# Design review: a minibinder against Siboglinidae carbonic anhydrase

Target, carbonic anhydrase from Siboglinidae (possibly one domain of the protein): MAAWDYEANGPATWAKSFPLAAGKKQSPIDIDPASVSKKSTSALVASYNPAASNTLTNTGLSFQVSVDGTLSGGPLGNEYKAASFHFHWSKTSAEGSEHTVAGKAYAAEAHIVHYNAAKYASFQDAVKADDGLAVLATFIQPGATNAGVQKIIDLLPSVPTKGDTATIPGGFDVACLLPGDQSKYWYYPGSLTTPPCFESVTWIVYKDPIQLCENQLAALRKITGCNFRPTLGLCGRQVSSSF

Starting design, a 77-residue minibinder: QELSLEEQLEFLREHMEELREEMREARRKLARSGGNDKGLQQLLEMYEVQMEMYDIAEEYIEEELAEERRERRRRRQ

Computed backbone of the complex, before any changes:
Amino acid sequence: MAAWDYEANGPATWAKSFPLAAGKKQSPIDIDPASVSKKSTSALVASYNPAASNTLTNTGLSFQVSVDGTLSGGPLGNEYKAASFHFHWSKTSAEGSEHTVAGKAYAAEAHIVHYNAAKYASFQDAVKADDGLAVLATFIQPGATNAGVQKIIDLLPSVPTKGDTATIPGGFDVACLLPGDQSKYWYYPGSLTTPPCFESVTWIVYKDPIQLCENQLAALRKITGCNFRPTLGLCGRQVSSSF
Amino acid sequence: QELSLEEQLEFLREHMEELREEMREARRKLARSGGNDKGLQQLLEMYEVQMEMYDIAEEYIEEELAEERRERRRRRQ
């Protein structure tokens, strides 16, 4: 039986092997700004160590880079520890983000994954709990070249196959994946957007996008053409805003 | 057609066995490199996390299947 993917074994079929994919707290969602509720939070504080973000992995359906750092404040009740980041995209820039805003899809979406190390001994323990993970999501639109992301783009030809790894010379400054105004975000309880789709994620979705140029987006597509999950229903959940 | 819980469990176990084979190959590559390849070390750590997530998903299906079987017994009474 083939592994899950985004083609013949795409998102519509995932619940056949991963029943949680049909749950009531699934991600991504469409964020309707007219329907969110403002809920004031403390400042969201992210701190990352660029030198520790030095290993790029081709995961077959995306890439992954390790991350060392912390995330606290905002809607989070504890300090979370960074684990990794990855992107989602599509065959063209007309779609590719996982979350959408009032039905608008962005060209791609960056996810920085953290786990609740204050409460759980490991990522694996955290993934079982509804407060176990926190993911920062940044929308990506076509535009100016992102000099930080170019370090990854330059290495992609050296990791052509699932399981290939490469060292990022000098590490990677994760801050290039964050918008200039990090005070404006939406947040809601949801899930991993890939199987097993555990419902353990506090999503923090930044309002303002970052940019990649079209050549950078085209380079991502050489890994795979499409790796985004379509949006799912709120099922009674409320989306909150910091602004 | 929707799969039975038994069929879902079989497919998940096939994914798990595929991952075990990838892990074995990565371990062989790491051993051939003298045990110090940082990329292969991190790849194995990623696979271990994925395997544990699949173990949790397996337990979920097994619990649903057990409940389905208890419900069938109750109906026959």

Two binder helices covered the site. The first lay along the target's N-terminal region, from Met1 to Phe18, and formed a salt bridge to its Lys162. The second ran from the target's Thr55 and Thr57, across a hydrophobic patch of Phe123, Val127, Pro196 and Phe198, to Pro19 and Leu20.

All structures were computed, and every binding effect is a prediction drawn from them, not a measurement. Each variant was made from the incumbent, the best design at that point, and only improvements were carried forward.

1. Q42Y replaced a binder glutamine that lay against the target's Thr55 and hydrogen-bonded to it. When it was introduced, the predicted complex was far weaker. Tyr42 reached the target's Ala83 and Ser84 instead, and binder Tyr60 lost the target's Leu20. The ring was probably too bulky to take over glutamine's polar contact.

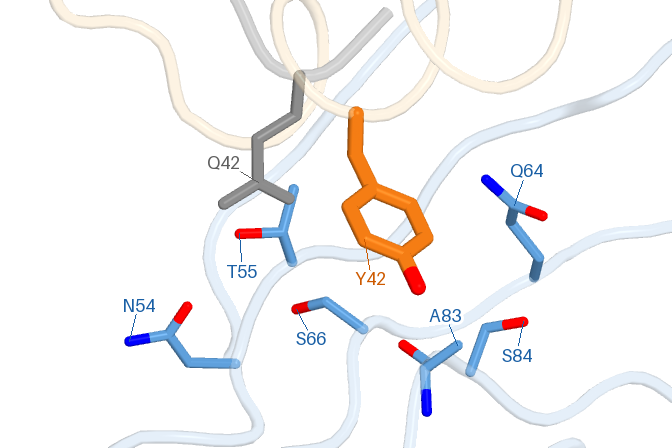
Q42Y near the target's Thr55, Ala83 and Ser84, with the old side chain gray, the new one orange and target residues blue. Each close-up shows one of several predicted models, with close polar atoms joined by dashes; the text goes by what most predictions agree on, which may be fewer bonds.

2. M46Q/I61M changed binder Met46, which rested on the target's Thr57 and Thr59, and Ile61, which touched the target's Pro19. Predicted affinity stood below that of the incumbent. Gln46 hydrogen-bonded to Thr57 but left Thr59, while Met61 kept Pro19. The new bond may not have repaid the lost packing, though neither mutation was tested alone.

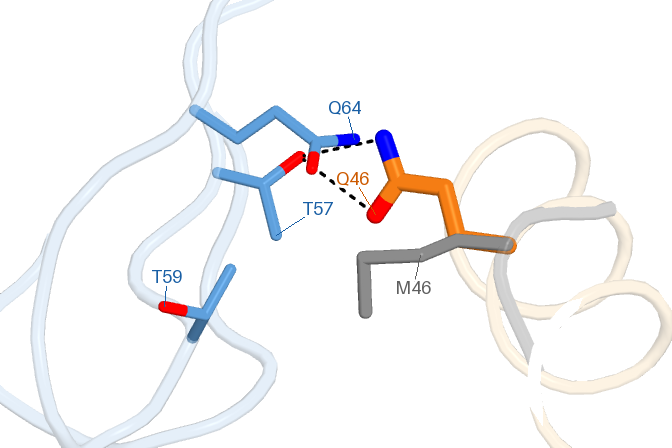
M46Q beside the target's Thr57, Thr59 and Gln64.

3. M46S/Y54L shortened the same methionine and replaced binder Tyr54, which lay against the target's Phe18 and Pro196. With these in the incumbent, modelled binding declined sharply. The variant could not be placed reliably, so its contacts were unknown. Shrinking two interface side chains plausibly removed too much packing surface.

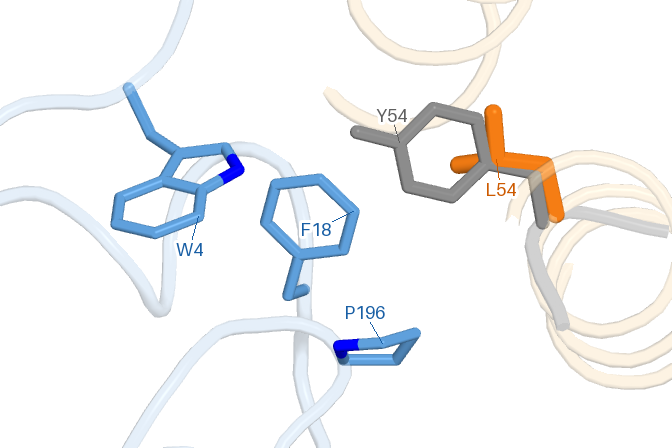
Y54L, with the variant laid onto the earlier design's pose, beside the target's Trp4, Phe18 and Pro196.

4. M53I altered the binder methionine that reached the target's Val127, Pro196 and Phe198. This variant's predicted binding was far weaker than the incumbent's, and no dependable pose emerged. Isoleucine is also hydrophobic, so shape was the likelier problem: it branches next to the backbone, which may have suited neither the helix nor the patch.

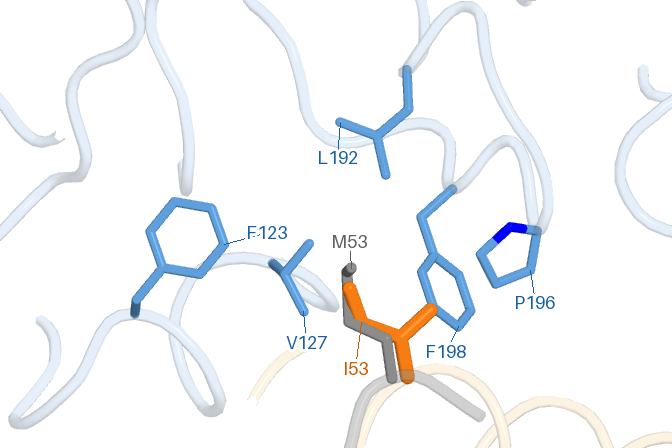
M53I among the target's Phe123, Val127, Pro196 and Phe198.

5. E14K/L40M changed binder Glu14, which had no lasting target contact, and Leu40, which grazed the target's Thr165. When both were introduced, the modelled complex was weaker. Neither position gained a partner, although binder Met46 picked up the target's Gln64. The contacts did not explain the decline.

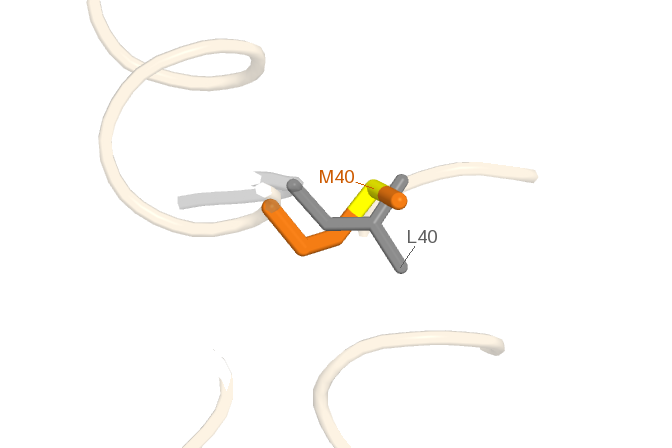
L40M, with no target residue close enough to be drawn.

6. E14V put a small hydrophobic residue in place of that same unengaged glutamate. Computed affinity stood about level with that of the incumbent, which was retained. Val14 also found no regular partner, suggesting that this position contributed little.

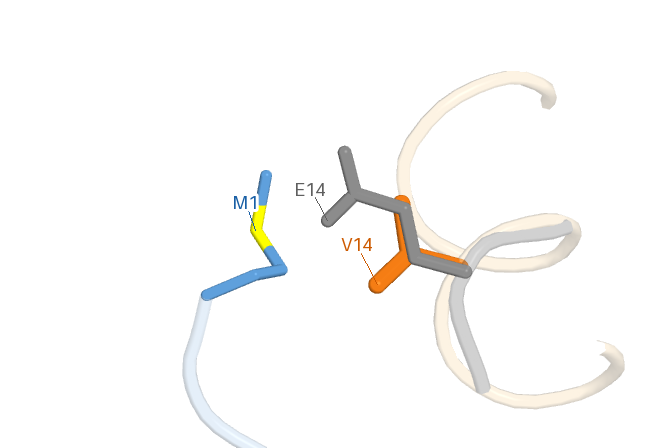
E14V near the target's Met1.

7. G39A added a methyl group where binder Gly39 only brushed the target's Thr55 and Thr165. With it in the incumbent, predicted binding declined. Ala39 now pressed against Thr165. The helix may have passed so close to these target strands that even a small side chain crowded them.

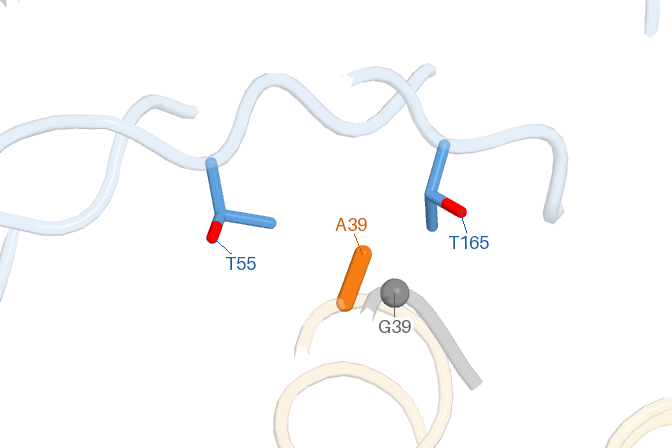
G39A facing the target's Thr55 and Thr165.

8. K29R/M53L changed binder Lys29, which had no persistent partner, and Met53, on the target's Val127, Pro196 and Phe198. This variant's predicted binding was stronger, and it became the incumbent. Arg29 hydrogen-bonded to the backbone of the target's Gly163. Leu53 kept methionine's contacts and added the target's Phe123 and Gln124, while binder His15 gained the target's Trp4. Leucine branches farther from the backbone than isoleucine and probably filled the patch better, but the credit could not be divided between the mutations.

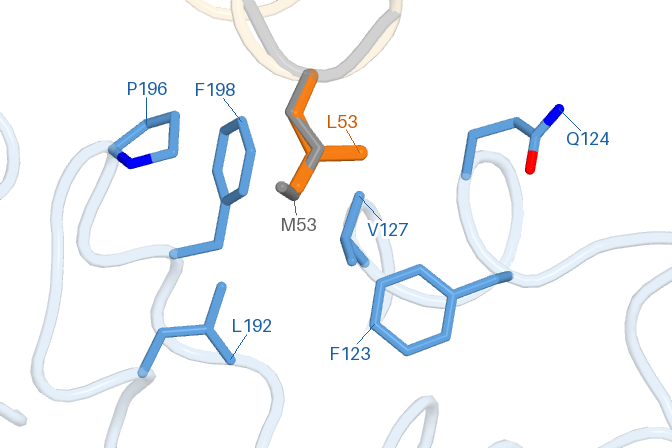
M53L among the target's Phe123, Gln124, Val127, Pro196 and Phe198.

9. E52R/A57L replaced binder Glu52, now hydrogen-bonded to the target's Gln124, and Ala57, which sat on the target's Pro196. When they were introduced, the computed complex was weaker. Arg52 touched Gln124 without the bond, and Leu57 met the target's Phe18 and Leu20 instead of Pro196. Binder Leu12 lost Phe18, so the larger residue at 57 may have displaced it, though either mutation could have been responsible for the decline.

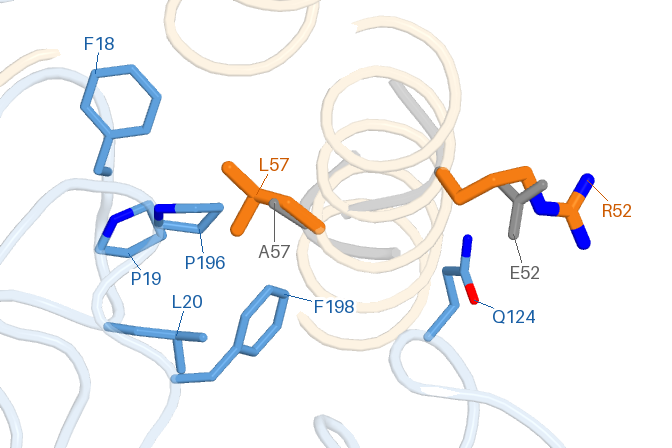
A57L and E52R with the target's Phe18, Leu20, Gln124 and Pro196.

10. E52L changed only the binder glutamate bonded to the target's Gln124. Predicted affinity stood far below that of the incumbent. Leu52 stayed against Gln124 but could not hydrogen-bond, and binder His15 lost its contact with the target's Trp4 and its bond to Ser17. A bulky nonpolar group may have suited this polar spot poorly, but the local change did not explain so large a drop.

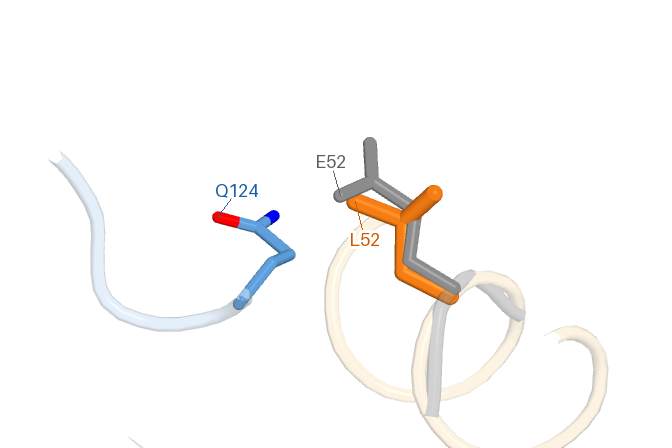
E52L beside the target's Gln124.

11. E14I/Y60F changed binder Glu14, which in this incumbent bonded to the backbone of the target's Met1, and Tyr60, which here had no stable contact. With the pair introduced, modelled binding held roughly steady, and neither was kept. Ile14 still touched Met1 without the bond, and Phe60 met the target's Pro19. Neither the carboxylate nor the hydroxyl appeared essential.

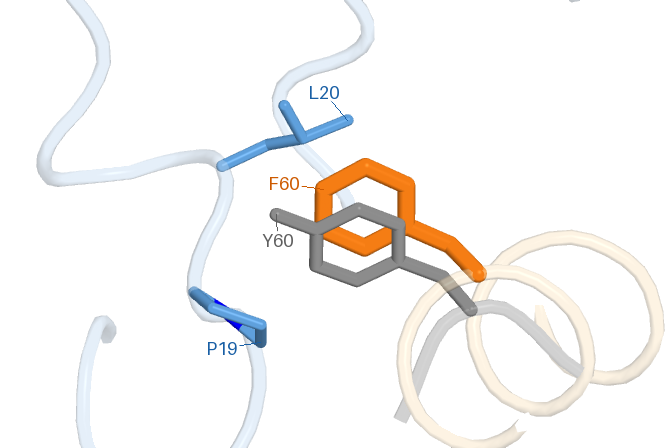
Y60F near the target's Pro19 and Leu20.

12. Q8N/E52A shortened binder Gln8, which bonded to the target's Ala15 backbone and touched its Lys16, and Glu52, the partner of the target's Gln124. This variant's predicted binding was on par with that of the incumbent, which stayed. Asn8 bonded to the Lys16 backbone instead, and Ala52 still touched Gln124. Unless the mutations offset each other, the hydrogen bond at 52 was dispensable.

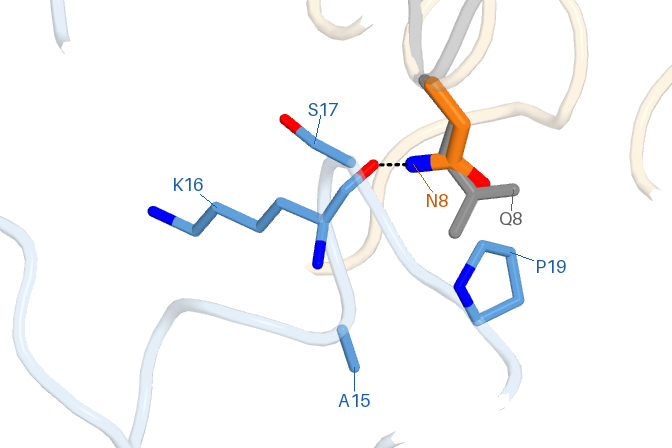
Q8N with the target's Ala15, Lys16, Ser17 and Pro19.

13. L12H replaced a binder leucine resting on the target's Phe18. When it was introduced, the predicted complex was tighter, and the variant became the incumbent. His12 kept Phe18 and hydrogen-bonded to the target's Ser17 backbone. Binder Arg29 also gained a salt bridge to the target's Asp164, and binder Glu18 took over from Phe11 on the target's Met1. Histidine probably suited this spot because its ring could pack while satisfying a polar backbone group.

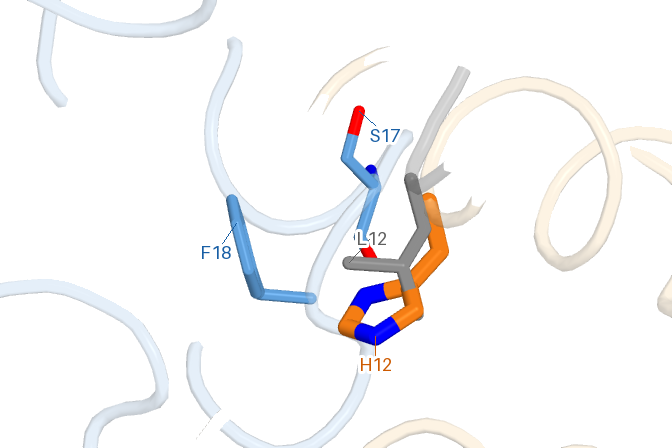
L12H beside the target's Ser17 and Phe18.

14. Q8N, now alone, shortened a binder glutamine that lay against the target's Lys16. Computed affinity stood below that of the incumbent. Asn8 bonded to the Lys16 backbone but shifted its packing to the target's Pro19, and binder Glu18 lost the target's Met1. Glutamine's reach may have mattered in this setting, although the earlier pairing with E52A had been neutral.

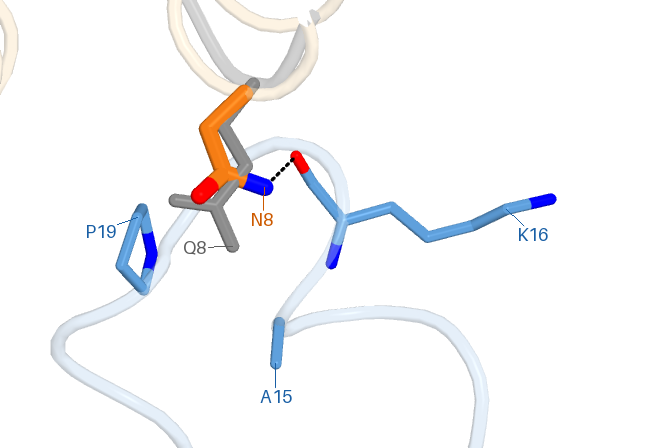
Q8N near the target's Ala15, Lys16 and Pro19.

15. L43E put a charge where binder Leu43 covered the target's Gly163. With it in the incumbent, predicted binding declined. Glu43 still touched Gly163, but binder Arg29 lost its salt bridge to the target's Asp164. A carboxylate was probably costly to shield from water here, and may have competed for the arginine.

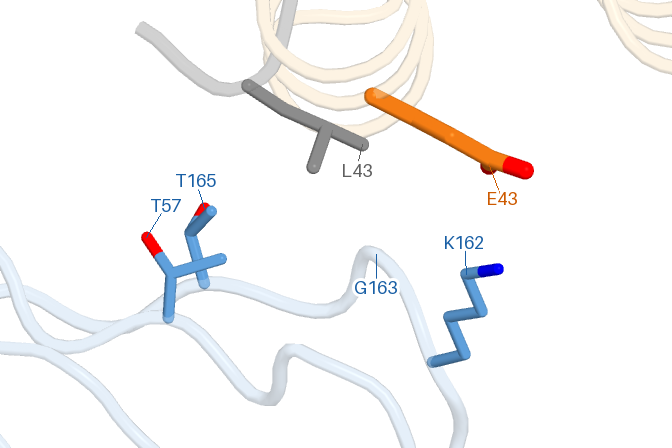
L43E with the target's Thr57, Lys162, Gly163 and Thr165.

16. G39N/E52A changed binder Gly39, which skimmed the target's Thr55 and Thr165, and Glu52, bonded to the target's Gln124. This variant's modelled binding was weaker than the incumbent's. Asn39 hydrogen-bonded to the target's Thr55 and Thr167, but Ala52 lacked the Gln124 bond, and the first helix lost packing on the target's Met1, Trp4 and Ser17. Crowding at 39 would agree with G39A, though this pair did not isolate it.

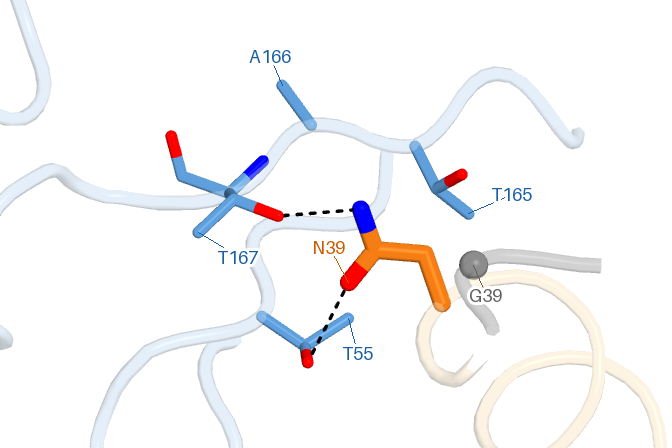
G39N beside the target's Thr55, Thr165 and Thr167.

The best design carried L12H/K29R/M53L and was predicted to bind far better than the start, with a confidently modelled interface: QELSLEEQLEFHREHMEELREEMREARRRLARSGGNDKGLQQLLEMYEVQMELYDIAEEYIEEELAEERRERRRRRQ

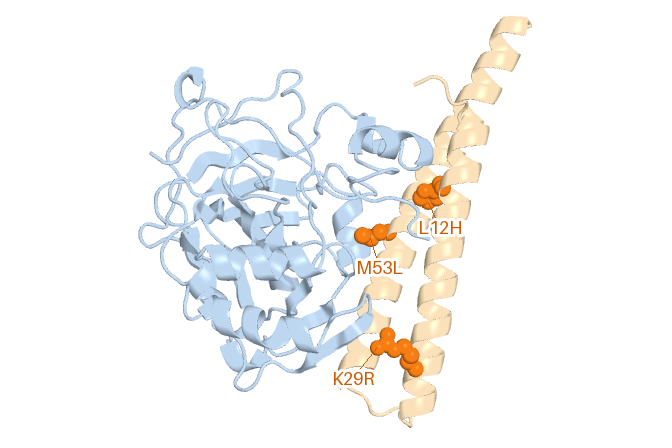
The final complex, with the target pale blue, the binder pale orange and side chains that differ from the start as orange spheres.

The predictions favored a hydrophobic centre with polar contacts around it. On the second helix, that meant leucine at 53 on the target's Phe123, Val127, Pro196 and Phe198, supported by binder Leu43, Met46, Tyr54 and a small Ala57. They also favored glutamine at 42 for the target's Thr55, and glycine at 39. On the first helix, they favored histidine at 12 against the target's Ser17 and Phe18, and glutamine at 8. Binder Arg29, introduced only alongside Leu53, joined Glu22 in holding the target's Lys162 to Asp164 stretch.

Binder positions 14 and 60 tolerated hydrophobic replacements. The predictions disfavored isoleucine at 53, tyrosine at 42, leucine at 52, glutamate at 43, added bulk at 39, and shrinking 46 and 54 together. New hydrogen bonds tended not to improve predicted binding when existing packing was given up for them.